The target is a fimbrial protein from Enterobacterales, possibly a single domain of it.

Target sequence: MKQITASAIAMSLLVLANSATANTGQVEFIGAVTDQTCNIYPEVGGLIKSTIDLGTMKTDGTGAQEVNFKLVPDTQECLEKTSASVGWQSAGFNAAGLANMKGDATGAAIELIAVNSKSANEKVTFNKQNIEFENASGIGAFEFKTKMVKSGTAAATPGTVIATASYAVAYK

Starting nanobody, numbered sequentially along the chain: QVQLQESGGGLVQAGGSLRLSCVASGRTEGIIQMVWFRQAPGKERKFVAAIGRILTYYAESVKGRFTISRDNAKNTVHLQMNSLKPEDTAVYYCHSVELGSMEEYWGKGTQVTVSS

Here is the predicted structure of the unmutated complex.
Amino acid sequence: MKQITASAIAMSLLVLANSATANTGQVEFIGAVTDQTCNIYPEVGGLIKSTIDLGTMKTDGTGAQEVNFKLVPDTQECLEKTSASVGWQSAGFNAAGLANMKGDATGAAIELIAVNSKSANEKVTFNKQNIEFENASGIGAFEFKTKMVKSGTAAATPGTVIATASYAVAYK
Amino acid sequence: QVQLQESGGGLVQAGGSLRLSCVASGRTEGIIQMVWFRQAPGKERKFVAAIGRILTYYAESVKGRFTISRDNAKNTVHLQMNSLKPEDTAVYYCHSVELGSMEEYWGKGTQVTVSS
Repeated sequence: MKQITASAIAMSLLVLANSATANTGQVEFIGAVTDQTCNIYPEVGGLIKSTIDLGTMKTDGTGAQEVNFKLVPDTQECLEKTSASVGWQSAGFNAAGLANMKGDATGAAIELIAVNSKSANEKVTFNKQNIEFENASGIGAFEFKTKMVKSGTAAATPGTVIATASYAVAYK
Repeated sequence: QVQLQESGGGLVQAGGSLRLSCVASGRTEGIIQMVWFRQAPGKERKFVAAIGRILTYYAESVKGRFTISRDNAKNTVHLQMNSLKPEDTAVYYCHSVELGSMEEYWGKGTQVTVSS
């Protein structure tokens, strides 16, 4: 049993690269080229937070709670910008949204929708991770809604749902 | 570390006003948001108001009556509470979040009592 702990940790890191051959891995890069710089923070209900609590969902996909959050700039200059892109990046993006990267539930994913984007209510998936925002009166905050969803037709299995994504904001 | 100290609480009649202050000390340069919460006896701690560098937020129950403001030179946040109601009776806590680490800090609270 003592030999397993180091191997288990190493196998966990290599399991994320399991669809690749041995001696390979992934590194992800995100950044922005922008006309205006400011800090951009996640905000839920007036509070700056780095964790979005999605509550619970039943295995049949019912009872999921929709959570609204924003990415908020910290300067007036950024608040007043009328055009921007928000790029999202995670190894977990798929056609359903954001996969359960680190939790032990199967058949669940996280839906992420841009609310006040140029194309309103636009889903963030691996096919479209760059979301455009445009508002002649100023964009203000970048508004999103998110919830757990079933990722297929079969019932999900019980377990935790844990995922991470990065964002970058480019003002134009 | 950051330390938060509230002051300005007290007893006031309904319809009256109080001004709360929260002074931050220590390594304060990374604080991105200052928040007021309140907790009535036997109740959950509830959000009241928040102030970042430029944006302010208010709980619906206090909009129009409470004003949050910031004095960056003194690392102090104020909560001006007008038109006070007995329902505003609570311990008021100051709360902050640090940039980068997202580490949270809490004050010890100040009592506000609104008599009818």

Every structure here is predicted, and every statement about binding is inferred from those predictions rather than measured.

## Design 1: position 57

What does p.Tyr57Trp do in the binder's CDR2 loop? The modelled interface improves. Tyr57 rests against target Glu43 and Gly46, and tryptophan keeps both contacts while adding a hydrogen bond to Glu43. Its larger ring and NH donor plausibly suit an exposed glycine beside a carboxylate. Elsewhere, binder Phe47 reaches target Gly46, and binder Met102 leaves target Ser50. This design becomes the incumbent, the best so far and the base for further replacements.

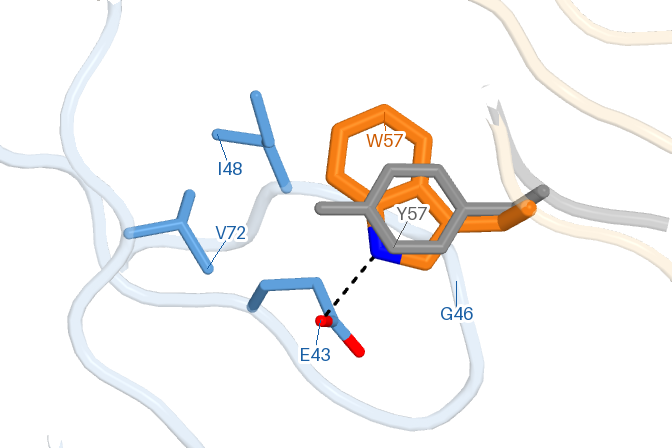
The p.Tyr57Trp site, with the old side chain gray, the new one orange, and target Glu43, Gly46, Ile48 and Val72 blue. These views use one predicted model apiece and draw its polar contacts as dashes; only those that persist from model to model count as bonds in the text.

## Design 2: position 53

How does CDR2 respond to p.Arg53Glu? Predicted binding is far weaker. Arg53 forms a salt bridge with target Asp74, whereas the glutamate variant cannot be placed reliably on the target. Putting a negative charge beside an aspartate probably turns attraction into repulsion. The incumbent stays.

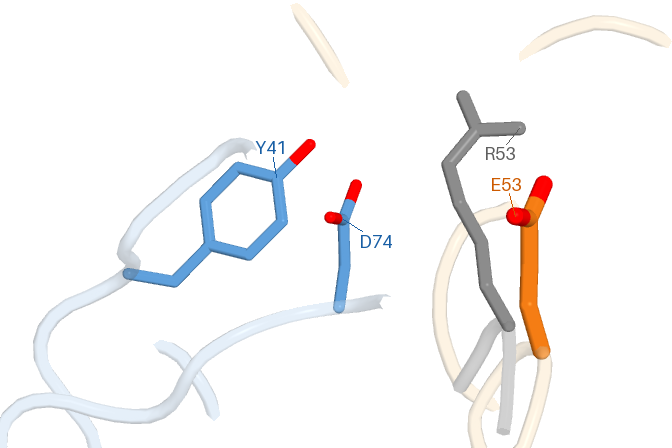
The p.Arg53Glu site with target Tyr41 and Asp74.

## Design 3: positions 55 and 57

What if p.Leu55Arg accompanies the reversion p.Trp57Tyr, both in CDR2? The pair is expected to hurt. Leu55 lies against hydrophobic target Val72 and Leu79, but charged arginine finds no lasting partner. Tyr57 touches target Gly45 and Gly46, losing Glu43, and binder Phe37, Phe47 and Ile54 also shed contacts. Design 1 already favors tryptophan over tyrosine, so arginine cannot take all the blame. Neither replacement is kept.

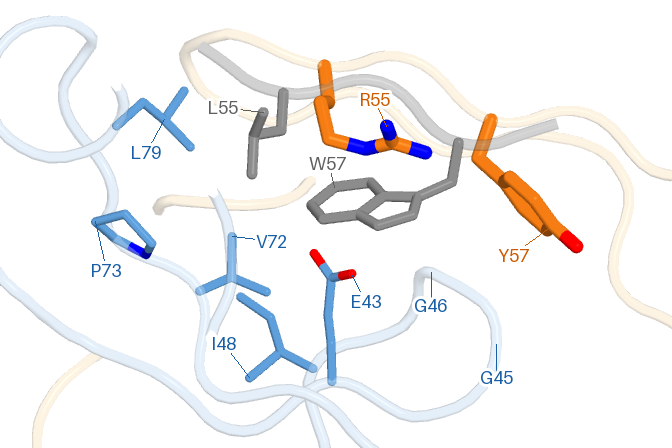
The p.Leu55Arg and p.Trp57Tyr sites with target Glu43, Gly45, Gly46, Val72 and Leu79.

## Design 4: position 57

What follows from p.Trp57Lys alone? The modelled interface deteriorates sharply, and the binder's placement becomes uncertain. Lysine could in principle pair with target Glu43, but its thin, flexible chain cannot cover Glu43 and Gly46 as a ring does. Shape seems to matter more here than opposite charge, and Trp57 remains.

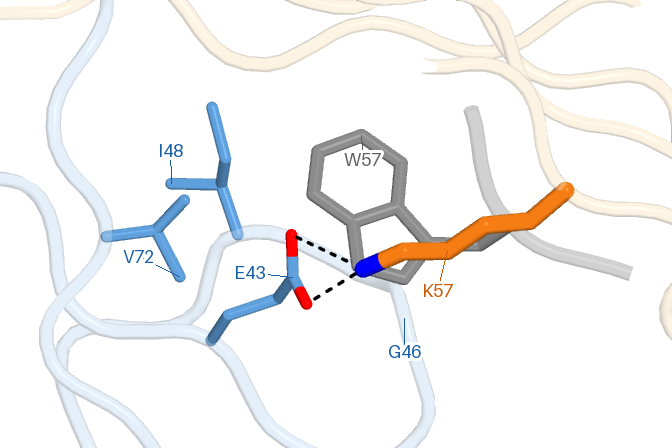
The p.Trp57Lys site with target Glu43, Gly46, Ile48 and Val72.

## Design 5: positions 32, 50 and 54

How does p.Ile32Thr in CDR1 fare with p.Ala50Val and p.Ile54His in CDR2? Predicted binding is much weaker, with no dependable bound arrangement. In the incumbent, Ile32 meets target Tyr41 and Ile48, Ala50 grazes Gly46, and Ile54 lies along Asp74, Thr75 and Leu79. Making both isoleucines more polar may sacrifice hydrophobic contact, and valine may crowd its site. The effects cannot be separated, and all are discarded.

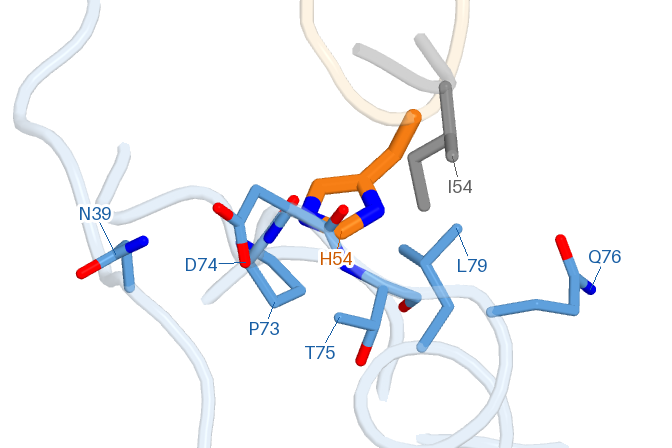
The p.Ile54His site, overlaid on the earlier design's pose, with target Asp74, Thr75, Gln76 and Leu79.

## Design 6: positions 32, 53 and 99

What comes of p.Ile32Trp, p.Arg53Val and p.Leu99Gln, one in each CDR? They are expected to hurt badly, and the prediction settles on no clear complex. Binder Ile32 and Leu99 both touch target Tyr41, so that ring now faces a much bulkier neighbor and a more polar one. Valine also cannot form a salt bridge with target Asp74. Any of these could contribute, and the incumbent stands.

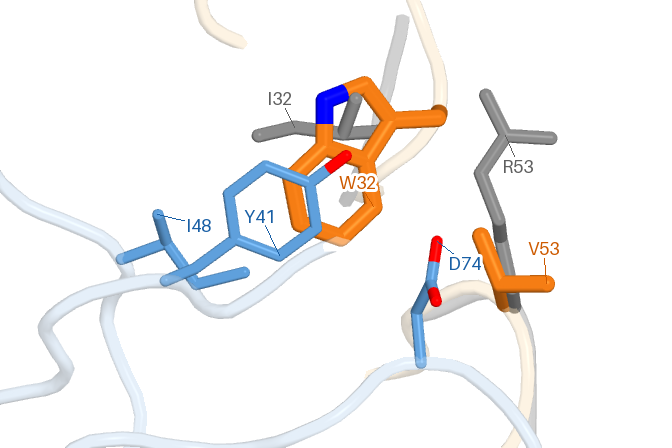
The p.Ile32Trp and p.Arg53Val sites, overlaid on the earlier design's pose, with target Tyr41, Ile48 and Asp74.

## Design 7: positions 54, 57 and 99

Where do p.Ile54Asn, p.Trp57Arg and p.Leu99Phe lead? The modelled interface deteriorates severely, leaving no trustworthy contacts to inspect. Asparagine removes hydrophobic surface near target Leu79, arginine replaces the ring over Glu43 and Gly46, and phenylalanine adds bulk beside Tyr41. Design 4 makes the lost ring a suspect, without proving it here. Nothing carries forward.

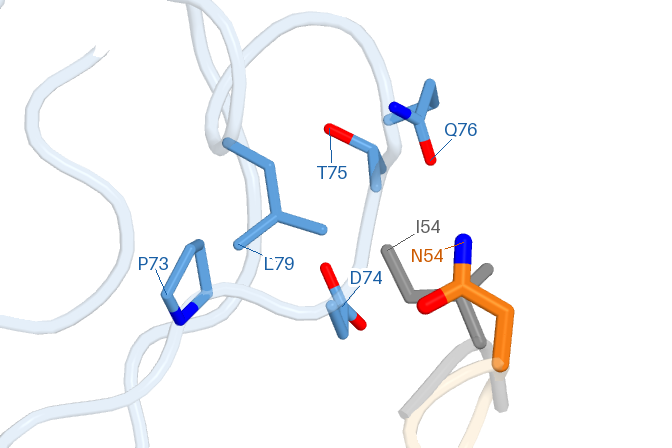
The p.Ile54Asn site, overlaid on the earlier design's pose, with target Asp74, Thr75, Gln76 and Leu79.

## Design 8: positions 50 and 57

What is the effect of p.Ala50Ser with p.Trp57Met in CDR2? Predicted binding is far weaker, and where the binder sits is unclear. Serine adds a hydroxyl where alanine only brushes target Gly46. Methionine is hydrophobic but offers neither a flat face nor a good donor for target Glu43. This fits a preference for a ring at 57, although serine may share responsibility. Both are dropped.

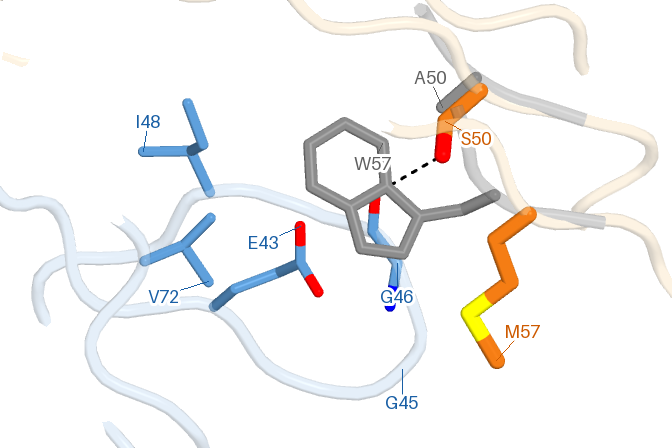
The p.Ala50Ser and p.Trp57Met sites with target Glu43, Gly45 and Gly46.

## Design 9: positions 53, 54 and 99

How do p.Arg53Phe, p.Ile54Ser and p.Leu99Phe work together? The set is expected to hurt greatly and yields no convincing bound model. An uncharged ring replaces the partner of target Asp74, small polar serine replaces the isoleucine reaching Leu79, and another ring arrives beside Tyr41. Design 7 also combines a polar residue 54 with Phe99, but neither design isolates a cause. The incumbent is unchanged.

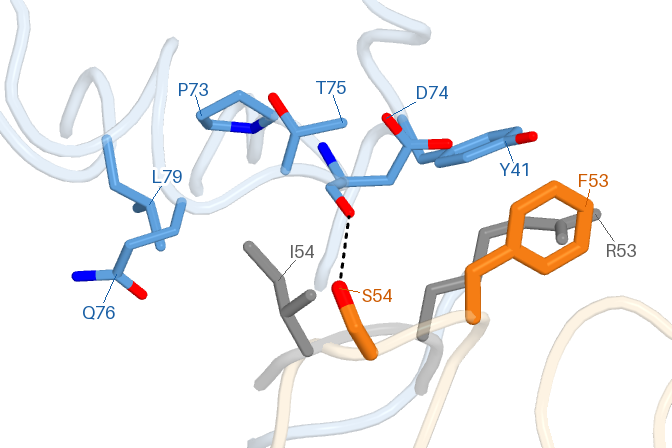
The p.Arg53Phe and p.Ile54Ser sites with target Tyr41, Asp74, Thr75 and Leu79.

## Design 10: position 102

What does p.Met102Trp bring to CDR3? Predicted binding is stronger. The incumbent's Met102 has no consistent hold on the target, while tryptophan lies across target Ile48, Lys49 and Ser50. Methionine reaches this stretch in the starting design, so the likely benefit is that a broad, rigid ring occupies it more dependably. Trp102 joins Trp57 in the new incumbent.

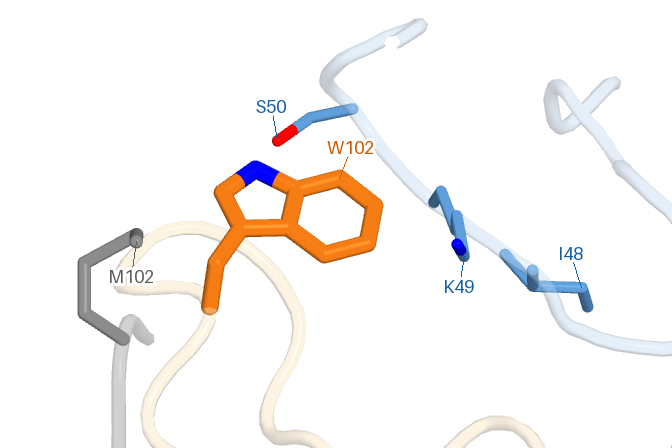
The p.Met102Trp site with target Ile48, Lys49 and Ser50.

## Design 11: position 102

And what about p.Trp102Thr? The modelled interface deteriorates. Threonine loses the contacts with target Ile48, Lys49 and Ser50, probably because it is too short. Binder Val97 now touches Ile48, which apparently does not compensate. Trp102 is retained.

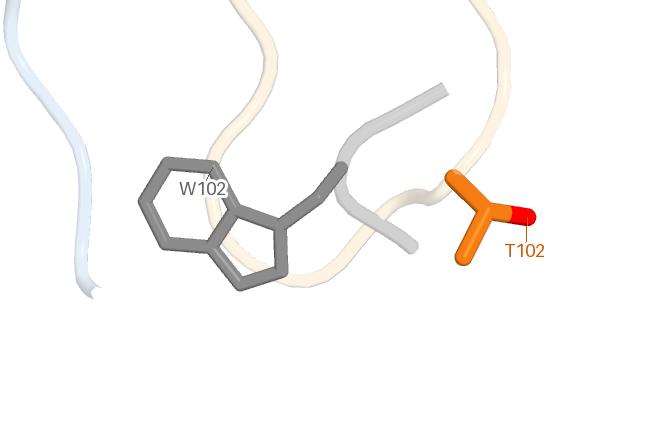
The p.Trp102Thr site, with the old binder overlaid on the new pose and no target residue near enough to draw.

## Design 12: position 35

How does CDR1 take p.Val35Asn? The replacement is expected to hurt. Both side chains touch target Leu47, so the contacts alone do not explain the result. A polar amide pressed against leucine may give up water without gaining a hydrogen bond in return. Val35 stays.

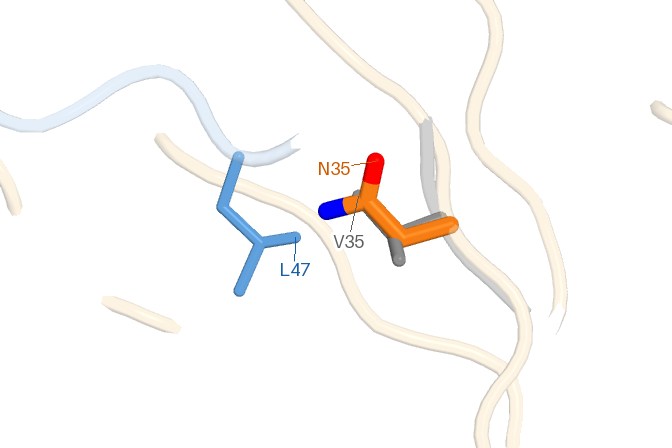
The p.Val35Asn site with target Leu47.

## Design 13: positions 53, 97 and 99

What happens when p.Arg53Gly in CDR2 joins p.Val97Leu and p.Leu99Lys in CDR3? The modelled interface improves. Gly53 only skims target Asp74, but the longer Leu97 reaches Ile48, and Lys99 trades contact with Tyr41 for a hydrogen bond to Asn39. Binder Trp57 gains target Val72, while binder Ile32 and Ile54 lose Ile48 and Leu79, respectively.

No single replacement can be credited. The salt bridge is evidently dispensable in this combination, which suggests that design 2 suffers from more than its removal. All three replacements enter the incumbent.

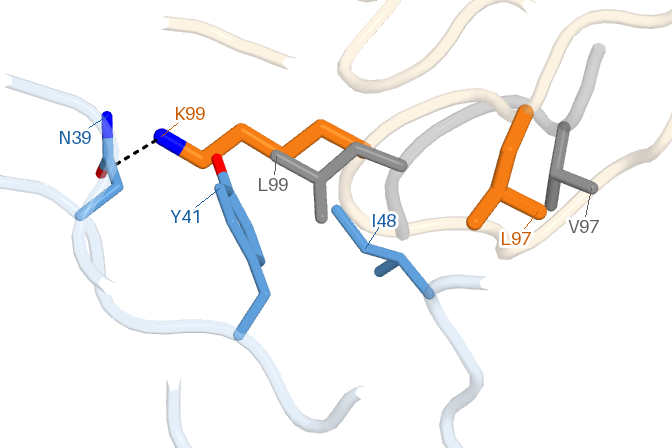
The p.Val97Leu and p.Leu99Lys sites with target Asn39, Tyr41 and Ile48.

## Design 14: position 32

What does p.Ile32Leu change in CDR1? Predicted binding is weaker. Leucine keeps target Tyr41 and adds Ile48, and binder Ile54 regains target Leu79, but binder Lys99 loses its hydrogen bond to Asn39. Different branching may shift the neighboring loops enough to cancel the gains. Extra contact need not mean a better design, and Ile32 remains.

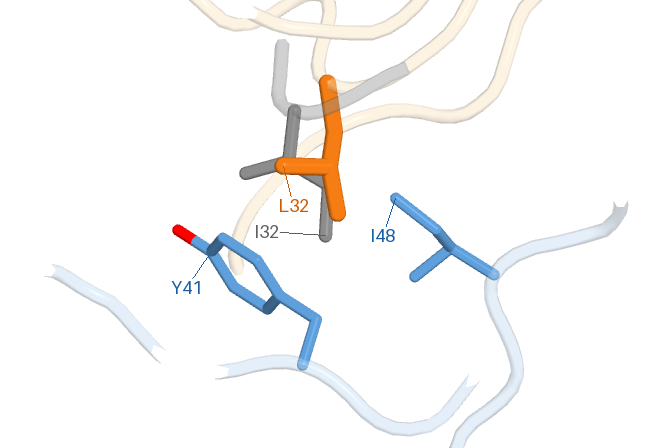
The p.Ile32Leu site with target Tyr41 and Ile48.

## Design 15: positions 32, 54 and 55

How does p.Ile32Leu fare alongside p.Ile54Val and p.Leu55Tyr? The modelled interface deteriorates greatly. Leu32 still meets target Tyr41, Val54 keeps Asp74 and Thr75 while exchanging Gln76 for Leu79, and Tyr55 adds Pro73 to Val72 and Leu79. However, binder Trp57 loses Val72, and the Lys99 bond to target Asn39 disappears.

Leu32 is already unfavorable alone, and bulky tyrosine may nudge Trp57 aside, though these contacts hardly explain so large a decline. The incumbent holds.

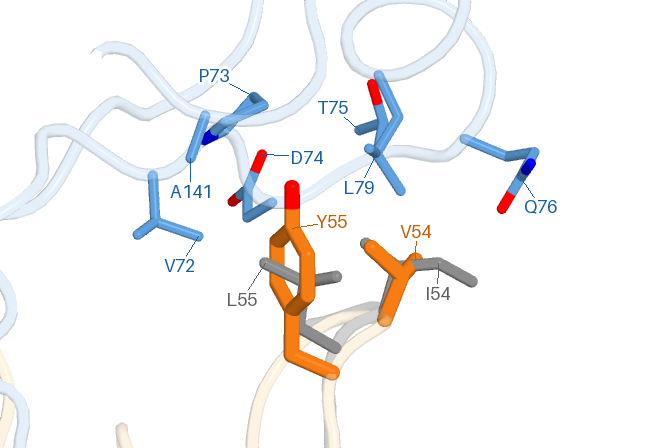
The p.Ile54Val and p.Leu55Tyr sites with target Val72, Pro73, Asp74, Thr75, Gln76 and Leu79.

## Design 16: positions 35 and 53

What results from p.Val35Phe with p.Gly53Ala? Predicted binding is much weaker, and the binder has no reliable position. Val35 shares target Leu47 with binder Gln33, Phe37 and Phe47, so another ring may overfill the site. Alanine near target Asp74 could also restrict a backbone shape that glycine allows. Neither explanation is tested alone, and neither replacement is adopted.

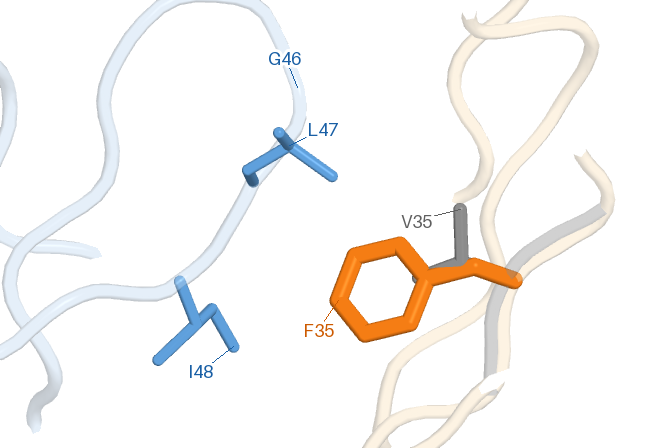
The p.Val35Phe site, overlaid on the earlier design's pose, with target Gly46, Leu47 and Ile48.

## Design 17: positions 52 and 54

What do p.Gly52Phe and p.Ile54Val do in CDR2? Together they are expected to help. Gly52 makes no lasting contact, whereas phenylalanine nestles among target Asn39, Tyr41, Ile48, Val72, Pro73 and Asp74. Val54 keeps Thr75, loses Gln76 and forms a hydrogen bond between its backbone and that of Asp74. Binder Ile32 regains target Ile48 and Trp102 reaches Tyr41, although Trp57 loses its hydrogen bond to Glu43.

Filling a vacant, largely hydrophobic space is an appealing explanation, but valine's share is unknown. The pair carries forward into the incumbent.

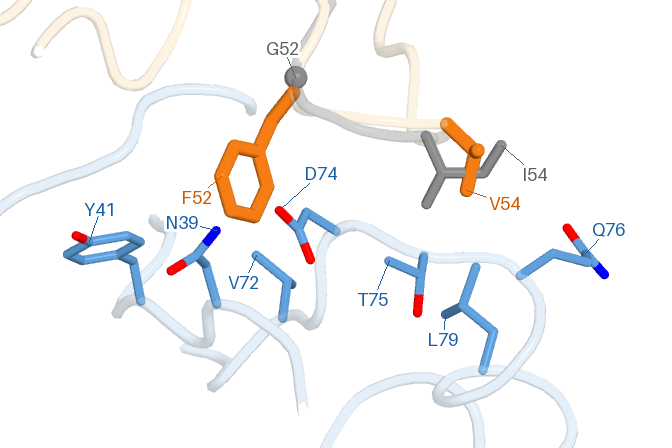
The p.Gly52Phe and p.Ile54Val sites with target Asn39, Tyr41, Val72, Asp74 and Thr75.

## Design 18: positions 50 and 55

What is the outcome of p.Ala50Leu with p.Leu55Glu in CDR2? The modelled interface deteriorates steeply, and no credible placement emerges. Leucine may be too large where alanine just reaches target Gly46, while glutamate brings a charge to hydrophobic Val72 and Leu79. Either could be responsible, and both are set aside.

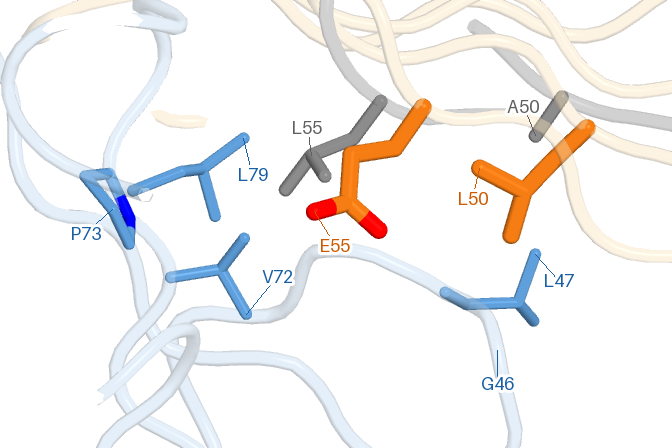
The p.Ala50Leu and p.Leu55Glu sites with target Gly46, Leu47, Val72 and Leu79.

## What the predictions favor

Design 17 is the best overall, with a confidently modelled interface and far stronger predicted binding than the start. It carries p.Gly52Phe, p.Arg53Gly, p.Ile54Val, p.Tyr57Trp, p.Val97Leu, p.Leu99Lys and p.Met102Trp.

Final sequence: QVQLQESGGGLVQAGGSLRLSCVASGRTEGIIQMVWFRQAPGKERKFVAAIFGVLTWYAESVKGRFTISRDNAKNTVHLQMNSLKPEDTAVYYCHSLEKGSWEEYWGKGTQVTVSS

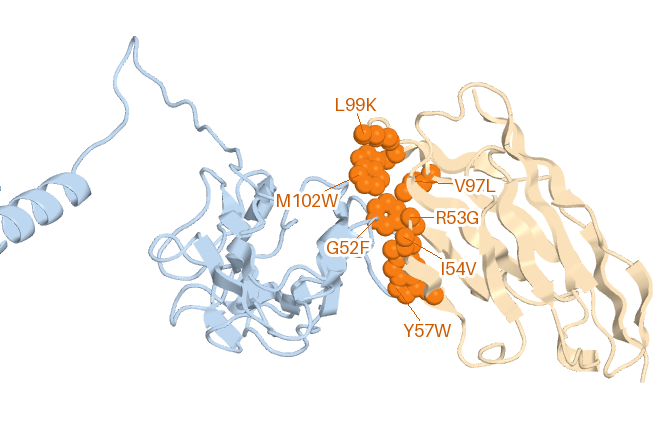
The whole final complex, with the target pale blue, the binder pale orange, and side chains that differ from the start as orange spheres.

The predictions favor hydrophobic cover for target Leu47 and Ile48. Binder Val35, Phe37 and Phe47 surround Leu47, while Ile32 and Leu97 meet Ile48. Binder Gln33, never varied, hydrogen-bonds to the backbone of target Gly46 and Ile48.

Aromatic side chains suit the surrounding surface: binder Trp57 over target Glu43, Gly46 and Val72, and Trp102 across Tyr41 and Ile48 to Ser50. Both tryptophans are supported by single replacements. Binder Phe52, between target Tyr41 and Val72, is supported only together with Val54, which meets the Asp74 backbone. Binder Leu55 supplies an aliphatic partner for target Val72 and Leu79. Gly53 and Lys99 arrive in a favorable combination, but neither is a firm contact in the final model.

On the binder, the predictions argue against glutamate at 53, lysine at 57, asparagine at 35, threonine at 102 and leucine at 32. With less certainty, since the evidence comes from combined replacements, they also discourage charge at 55, polar residues at 54, and extra bulk at 35 or 50.